The binder covers a mostly helical surface on a phosphorelay protein from Campylobacter, where exposed nonpolar side chains lie among charged and polar ones. No binding was measured: every structure and effect here comes from computational prediction.

The target sequence, which may be one domain of the protein: MLTFGRIAQIFFDEADMGLLKELETKYDFDVIDDFMTHFGVMSMSLEPLIVGLSKPEAFESSVGEILRIFRNLHSASKFLGLEPVAKFMGLCLNLCEGLNQAKSSDCVASDELVDWLLLAADQIESYRRNIDNDEVYFTIINPKLIKMPLELIKQS

The starting design, a 68-residue minibinder: MSKSDLEELAEIIAGLDGEDAAEALRNYYESDSGARWKGLLLKNGAITEDDLLYYSEEVQEAIREYAQ

Predicted structure:
Amino acid sequence: MLTFGRIAQIFFDEADMGLLKELETKYDFDVIDDFMTHFGVMSMSLEPLIVGLSKPEAFESSVGEILRIFRNLHSASKFLGLEPVAKFMGLCLNLCEGLNQAKSSDCVASDELVDWLLLAADQIESYRRNIDNDEVYFTIINPKLIKMPLELIKQS
Amino acid sequence: MSKSDLEELAEIIAGLDGEDAAEALRNYYESDSGARWKGLLLKNGAITEDDLLYYSEEVQEAIREYAQ
């Protein structure tokens, strides 16, 4: 007999399922392990690369590797059905594609863009920790990230 | 490269300046572990052949081999 107690147990059990455990119901351990390791490498790489955007000698290579990070995380998070991560990665990717199109030999990233990307890197690391710690929900987007940077480059 | 080796790489990259970090990350993407992950994504349709054009021919071949 299906009762209110049994229905409540079903809802309670879903409320206890964390992000990592949910992935484990859908994918093999090797897939999840590779993703989390890959995510960790990329997430920890972002800060030095973003700082490199303000340095003329590192600017071009930093832009290239940041784009690669965002493309990879966007594709991987879409594949795994991690919609908040995928949407945020797509936003970051679009912004940095705009940077790549606007750049020239005499520019670096604007202070506004660097500051925004450093906050974005914190948000991305929070997403990684939400999964790694088997939390139930992803961290909401930092309100400061809602305002997109208006200026992408400055003259170096 | 093992999971623990990749975690050590991430910590090393975090301590580098931007140019050195970019080089280290590029070497990771061209590694066997990077190719294996991209091969899995390609096999499952998460990325396409056009996405492979960002890598060297040797890396593209490795990715395709893993995608089989």
């Amino acid at each position: 007999m299906l009762t209110f107690g049994r229905i409540a147990q079903i809802f309670f059990d879903e409320a206890d399922m964390g992000l990592l455990k949910e992935l484990e119901t859908k994918y093999d351990f090797d897939v999840i392990d590779d993703f989390m390791t890959h995510f960790g490498v990329m997430s920890m790489s972002l800060e030095p690369l973003i700082v490199g955007l303000s340095k003329p000698e590192a600017f071009e290579s930093s832009v290239g590797e940041i784009l690669r990070i965002f493309r990879n995380l966007h594709s991987a998070s879409k594949f795994l059905g991690l919609e908040p991560v995928a949407k945020f990665m797509g936003l970051c990717l679009n912004l940095c594609e705009g940077l790549n199109q606007a750049k020239s030999s005499d520019c670096v990233a604007s202070d506004e863009l660097v500051d925004w990307l450093l906050l974005a890197a914190d948000q991305i690391e929070s997403y990684r920790r939400n999964i790694d710690n088997d939390e139930v929900y992803f961290t909401i987007i930092n309100p400061k990230l809602i305002k997109m940077p208006l200026e992408l480059i400055k003259q170096s | 490269m093992s999971k623990s080796d990749l975690e050590e790489l991430a910590e090393i990259i975090a301590g580098l300046d931007g140019e050195d970090a970019a080089e280290a990350l590029r070497n990771y993407y061209e590694s066997d572990s990077g190719a294996r992950w991209k091969g899995l994504l390609l096999k499952n349709g998460a990325i396409t052949e056009d996405d492979l054009l960002y890598y060297s021919e040797e890396v593209q071949e490795a990715i395709r081999e893993y995608a089989q």

At the outset, the binder's first helix lies along target T37, V41, M44 and S45. Its second runs past target H38, P48 and E65, and its third reaches target V31, D34 and F79. Each candidate carries swaps in the binder and is compared with the parent, the best design up to that point.

## A46W

What happens when A46W puts tryptophan in a binder loop? The candidate ranks worse and is set aside. The parent's alanine rests against target F79, whereas the tryptophan version cannot be placed reliably on the target. Aromatic rings often pair well, but there may be room here only for a small side chain.

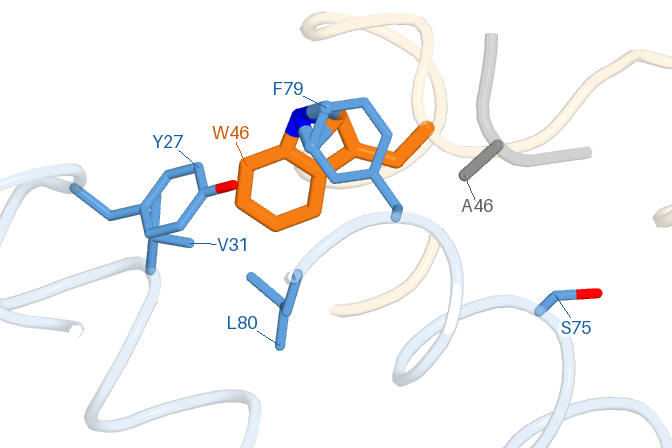
A46W is shown near target V31, S75 and F79, with the old side chain gray, the new one orange and target residues blue. In every panel, a dashed line is a polar contact in that particular model; a bond that most other predictions lack is treated as absent in the text.

## E19V+A46P

How does E19V+A46P fare, with changes in helix 2 and the same loop? It is a predicted loss, so the parent stays. E19 lay against target A58 and A46 against target F79, and the new binding geometry is uncertain. Valine removes a charge and proline restricts the backbone; either could be responsible.

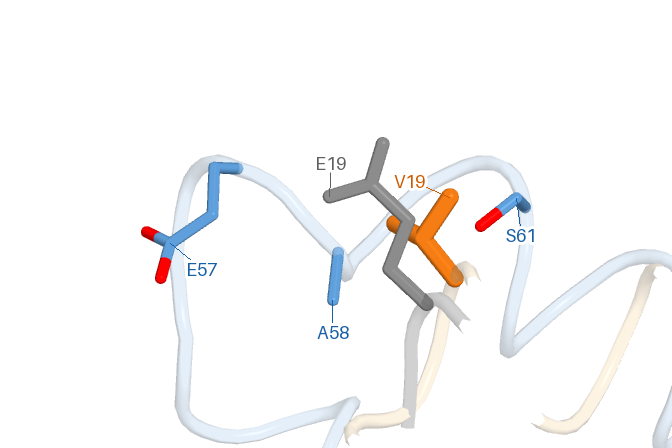
E19V is shown with target E57, A58 and S61.

## R26I

What does R26I do in helix 2? It is predicted to be damaging and is dropped. Arginine formed a salt bridge with target E65, and with isoleucine no dependable complex emerges. That does not prove the bridge is needed: a branched, greasy side chain may itself suit this helical, polar site poorly.

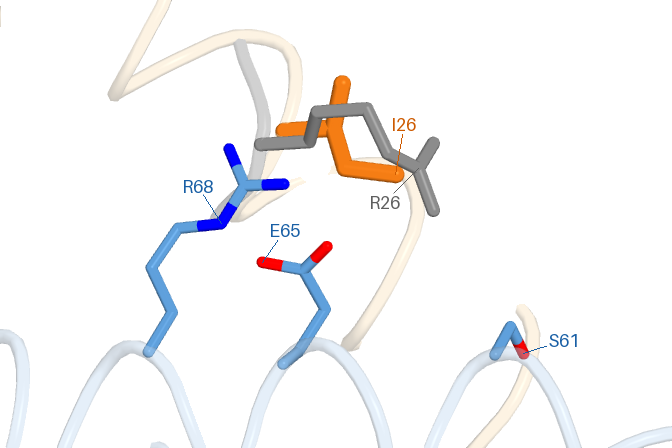
R26I is shown with target S61, E65 and R68.

## R36Y+W37Y

How does helix 3 respond to R36Y+W37Y? The candidate is predicted to bind more weakly and is not kept. R36 paired with target D34, while W37 spread across target D34, F35, H38 and A76. The new arrangement is unresolved. Tyrosine offers neither arginine's charge nor tryptophan's breadth, but the effects cannot be separated here.

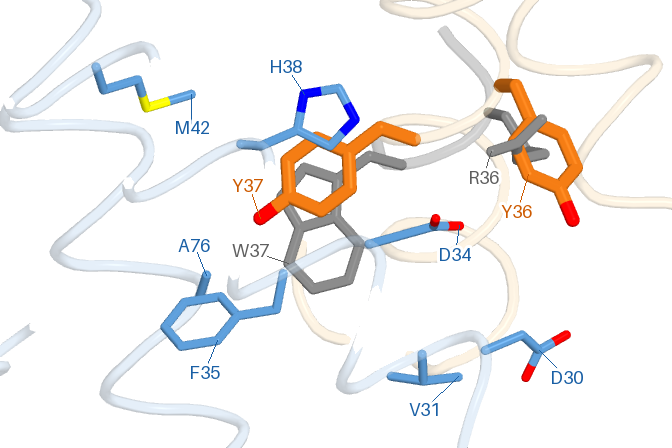
R36Y+W37Y is shown with target V31, D34, F35, H38 and A76.

## D17E

Does D17E, which lengthens an acid in a loop, make a difference? It is predicted to be tolerated, without displacing the parent. Aspartate only grazed target P48 and K55, while glutamate reaches that lysine and forms a salt bridge. Meanwhile, binder W37 loses contact with target A76. An added charge pair need not improve the whole interface.

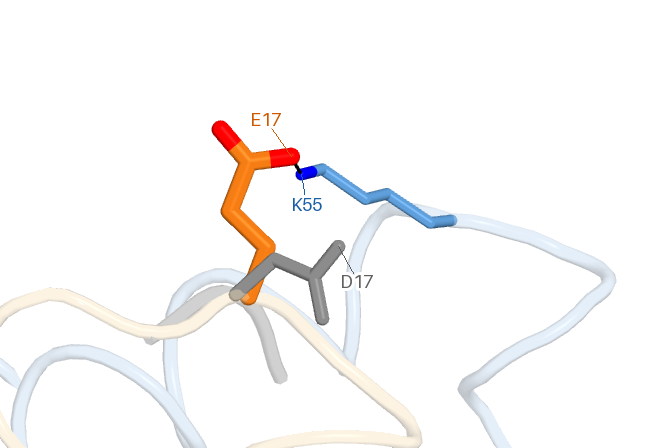
D17E is shown with target K55.

## E58D

What comes of shortening an acid in helix 5 with E58D? The ranking is essentially unchanged, and so is the parent. Neither side chain holds a lasting contact with the target, and the charge is conserved, which probably explains the indifference.

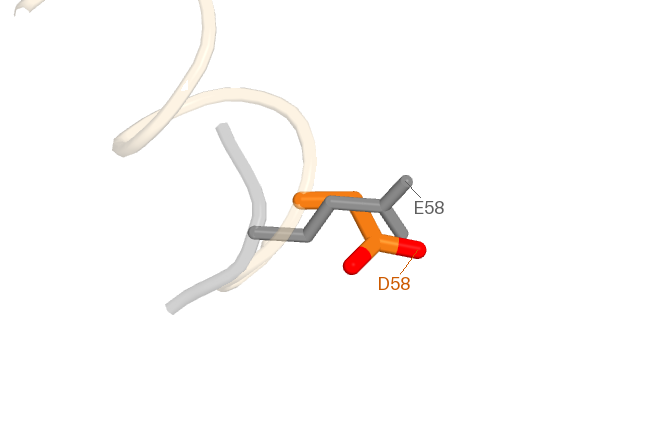
E58D is shown with no target residue close enough to draw.

## A14D

What if A14D introduces an acid into helix 1? The result is a predicted loss, and alanine is retained. It sat against target M44, while the aspartate version has no trustworthy placement. Beside a methionine, a charged group may give up water without finding a partner, and aspartate also tends to weaken helices.

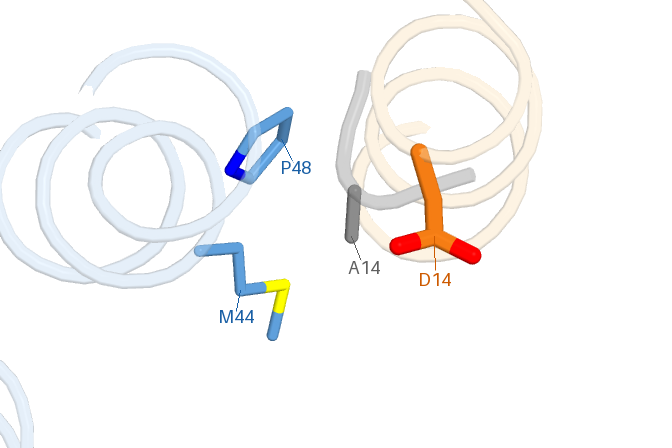
A14D is shown with target M44 and P48.

## E11Q+R26A

Where does E11Q+R26A stand, with swaps in helices 1 and 2? It ranks level with the parent, which stays. Binder position 11 brushes target M44 before and after. A26 gives up the salt bridge and scarcely reaches target E65. The bridge therefore seems dispensable, at least alongside E11Q, suggesting that the earlier trouble came from isoleucine itself.

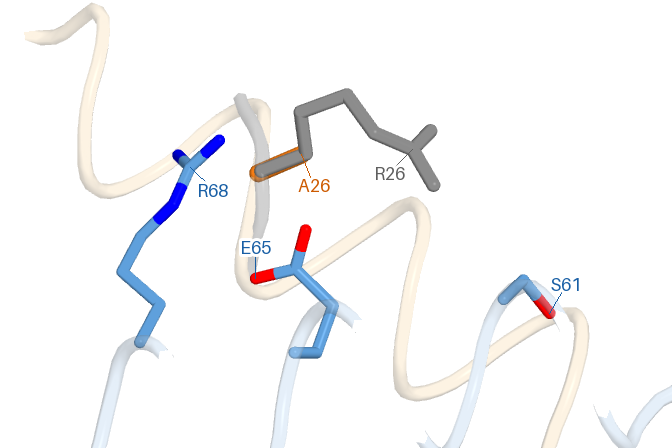
R26A is shown with target S61, E65 and R68.

## Y54S+S56P

What is the effect of Y54S+S56P, both in one loop? This is a predicted gain, and the candidate becomes the parent. Y54 made a backbone hydrogen bond to target R68 and leaned on target R71. Serine keeps no persistent contact in this candidate, and binder position 56 has none before or after. Contacts thus do not explain the gain. Proline may stiffen the loop, but neither swap can be credited alone.

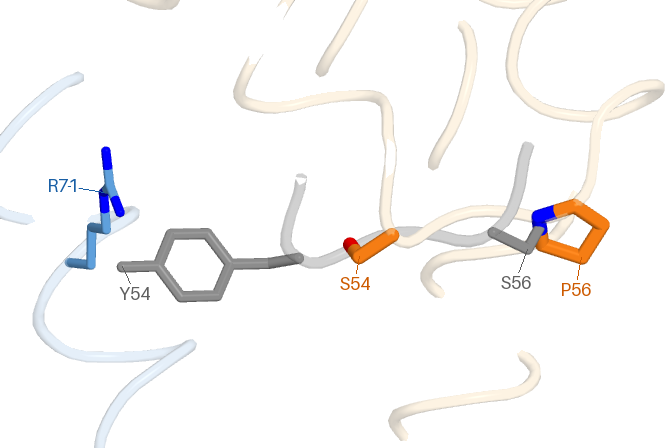
Y54S+S56P is shown with target R71.

## W37V

How does the new parent take W37V in helix 3? The candidate ranks far worse and is discarded. Tryptophan covered target D34, F35, H38 and A76, and with valine the binder has no well-defined position. Valine is also nonpolar but much smaller, so the broad ring probably serves as an anchor. Its loss may have contributed to the R36Y+W37Y result too.

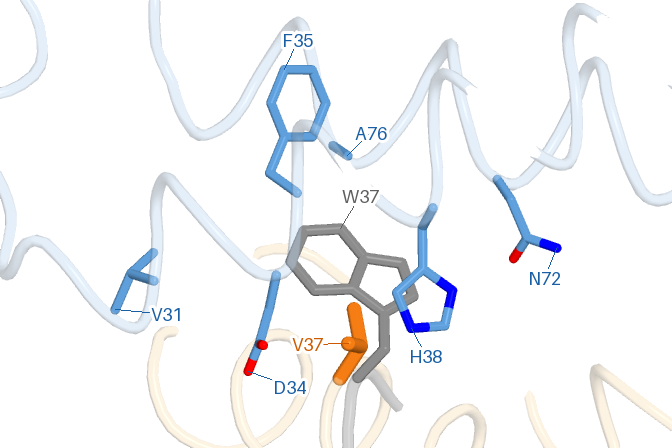
W37V is shown with target V31, D34, F35, H38, N72 and A76.

## R36K

Does it matter if R36K exchanges one positive side chain for another in helix 3? The swap is predicted to be neutral, and the parent keeps its arginine. The salt bridge to target D34 fades to a glancing contact with lysine. A firm bridge appears unnecessary, though the positive charge may still help.

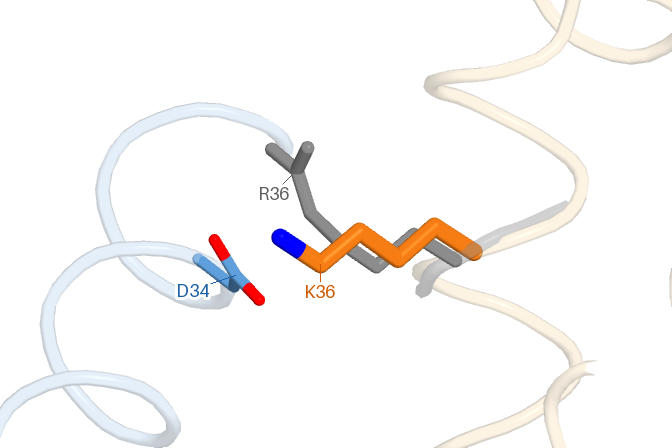
R36K is shown with target D34.

## A14F+A46Q

What follows when A14F+A46Q enlarges alanines in helix 1 and a loop? The candidate is predicted to bind much more weakly and goes no further. In this parent, A14 skims target M44 and P48, and A46 meets target F79. The altered complex is too uncertain to read. Given the earlier losses involving binder position 46, glutamine is a suspect, although this pair does not isolate it.

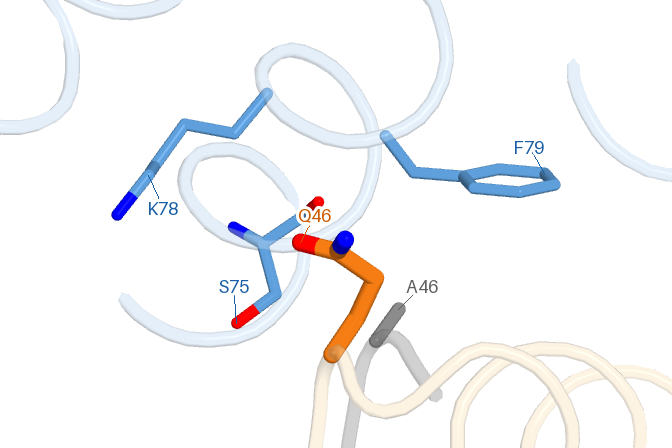
A46Q is shown with target S75, K78 and F79.

## K38M

What does removing a charge from helix 3 with K38M bring? It brings a large predicted gain, and this candidate takes over as parent. Lysine and methionine both just graze target N72, and binder A21 loses contact with target L49, so the contacts offer no explanation. Perhaps an uncharged chain is easier to shelter at the interface's edge, or supports the binder's own fold.

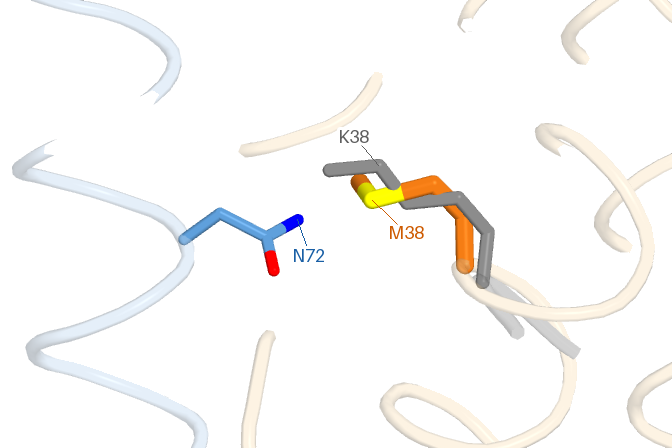
K38M is shown with target N72.

## L6Y+Y55E

How does L6Y+Y55E compare, with one swap in helix 1 and one in a loop? The pair is predicted to be tolerated but is not adopted. Y6 covers target T37 and V41 as leucine did, and E55 replaces tyrosine's packing against target R68 with a salt bridge. Elsewhere, binder K3 loses its bridge to target D33, and binder A10 parts from target V41. These changes may offset each other.

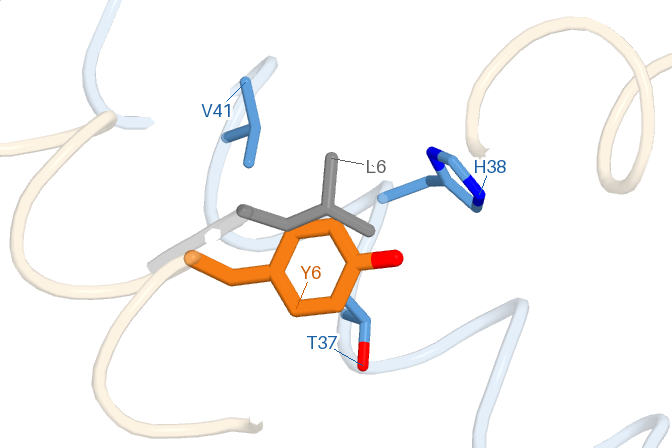
L6Y is shown with target T37, H38 and V41.

## G34F

What happens when G34F replaces a glycine in helix 3 with an aromatic residue? The swap is predicted to be strongly advantageous and is carried into a new parent. Glycine had no stable contact, whereas phenylalanine lightly touches target H38, M42 and N72.

The surroundings shift as well. Binder E11 now meets target M44, binder Y28 meets target M42, and binder L25 trades target I69 for E65, while binder A22 leaves target S61. The ring's own contacts are light, so the benefit may come from reseating the interface or from steadying a helix that glycine left flexible.

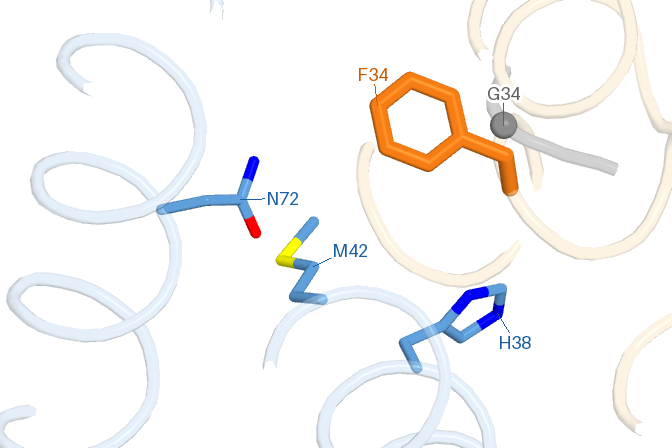
G34F is shown with target H38, M42 and N72.

## L16F

What about an aromatic ring in a loop, as in L16F? The candidate ranks about the same, leaving the parent in place. Both side chains only skim target P48. In the binder's first helix, K3, L6 and A10 gain packing against target D33, V41 and G40 respectively, while A10 and E11 lose target M44. The extra bulk seems to redistribute contacts without net benefit.

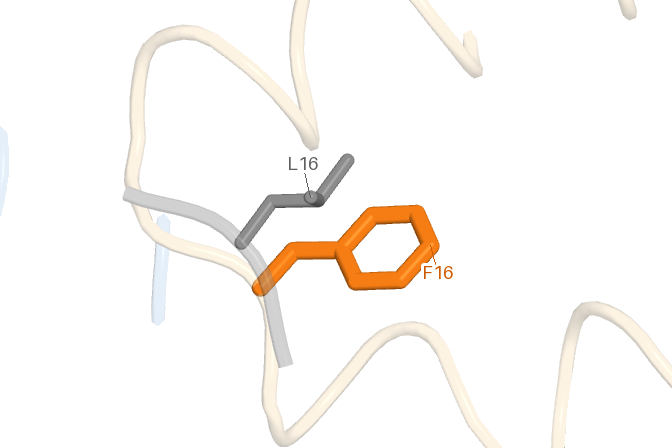
L16F is shown with no target residue close enough to draw.

## A14Y

How does A14Y fare in helix 1? There is no clear predicted gain or loss, so alanine stays. Tyrosine preserves the contact with target M44 and also lies against target E47, forming a hydrogen bond to it, while binder E11 loses target M44. A large ring evidently fits in this parent. That suggests aspartate's problem was not size, and points further toward A46Q in the earlier pair.

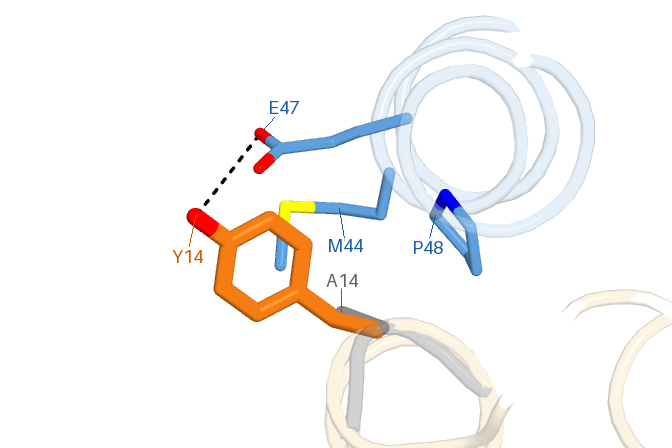
A14Y is shown with target M44, E47 and P48.

## Y28L

What does Y28L do in helix 2? It is predicted to bind about as tightly as the parent, which is retained. Leucine still covers target H38, V41 and M42, but lacks tyrosine's hydrogen bond to that histidine. Binder S33 also loses its backbone hydrogen bond to target H38.

In the binder's first helix, K3, L9 and I13 gain packing against target D33, V41 and M44 respectively, as A10 and E11 leave that methionine. Nonpolar coverage may matter more here than the hydrogen bonds.

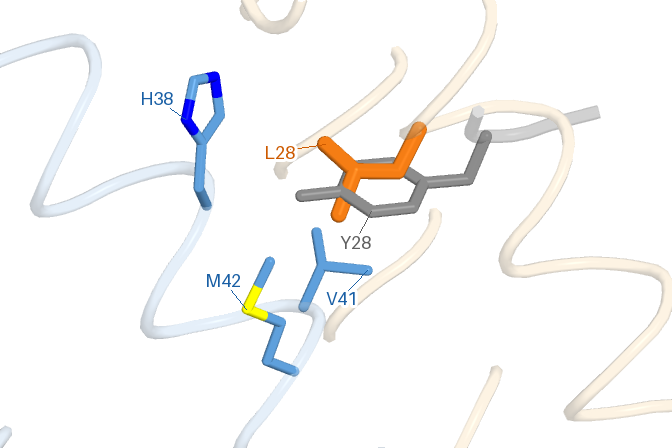
Y28L is shown with target H38, V41 and M42.

## What the target asks of a binder

The best design carries G34F+K38M+Y54S+S56P. It ranks far better than the start, and its interface is predicted with confidence.

Its sequence: MSKSDLEELAEIIAGLDGEDAAEALRNYYESDSFARWMGLLLKNGAITEDDLLSYPEEVQEAIREYAQ

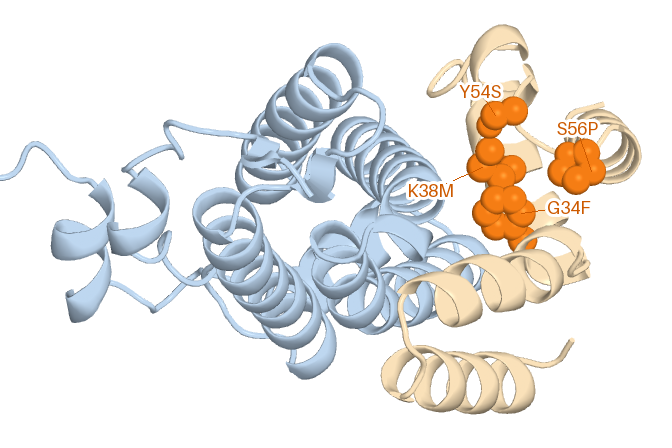
The whole final complex shows the target in pale blue, the binder in pale orange and the side chains that differ from the start as orange spheres.

The predictions favor broad nonpolar coverage of the target's helices. Binder W37 is the clearest anchor, finally spanning target F35, H38, M42, N72 and A76. Binder position 28 covers target H38, V41 and M42 with either tyrosine or leucine. Binder A10 and A14 meet target M44, while binder L25 reaches target S45, L49 and E65. The large predicted gains come at the rim near target N72, from phenylalanine at binder position 34 and methionine at 38.

Polar contacts look more negotiable. New salt bridges to target K55 and R68 bring no net predicted gain, and those to target D34 and E65 can be weakened or lost. The binder loop near target R68 is favored with S54 and P56 together, and in the final design that serine hydrogen-bonds to the arginine.

The predictions favor keeping alanine at binder position 46, against target F79. They argue against shrinking binder W37, placing aspartate at binder position 14 beside target M44, or putting isoleucine at binder position 26 beside target E65.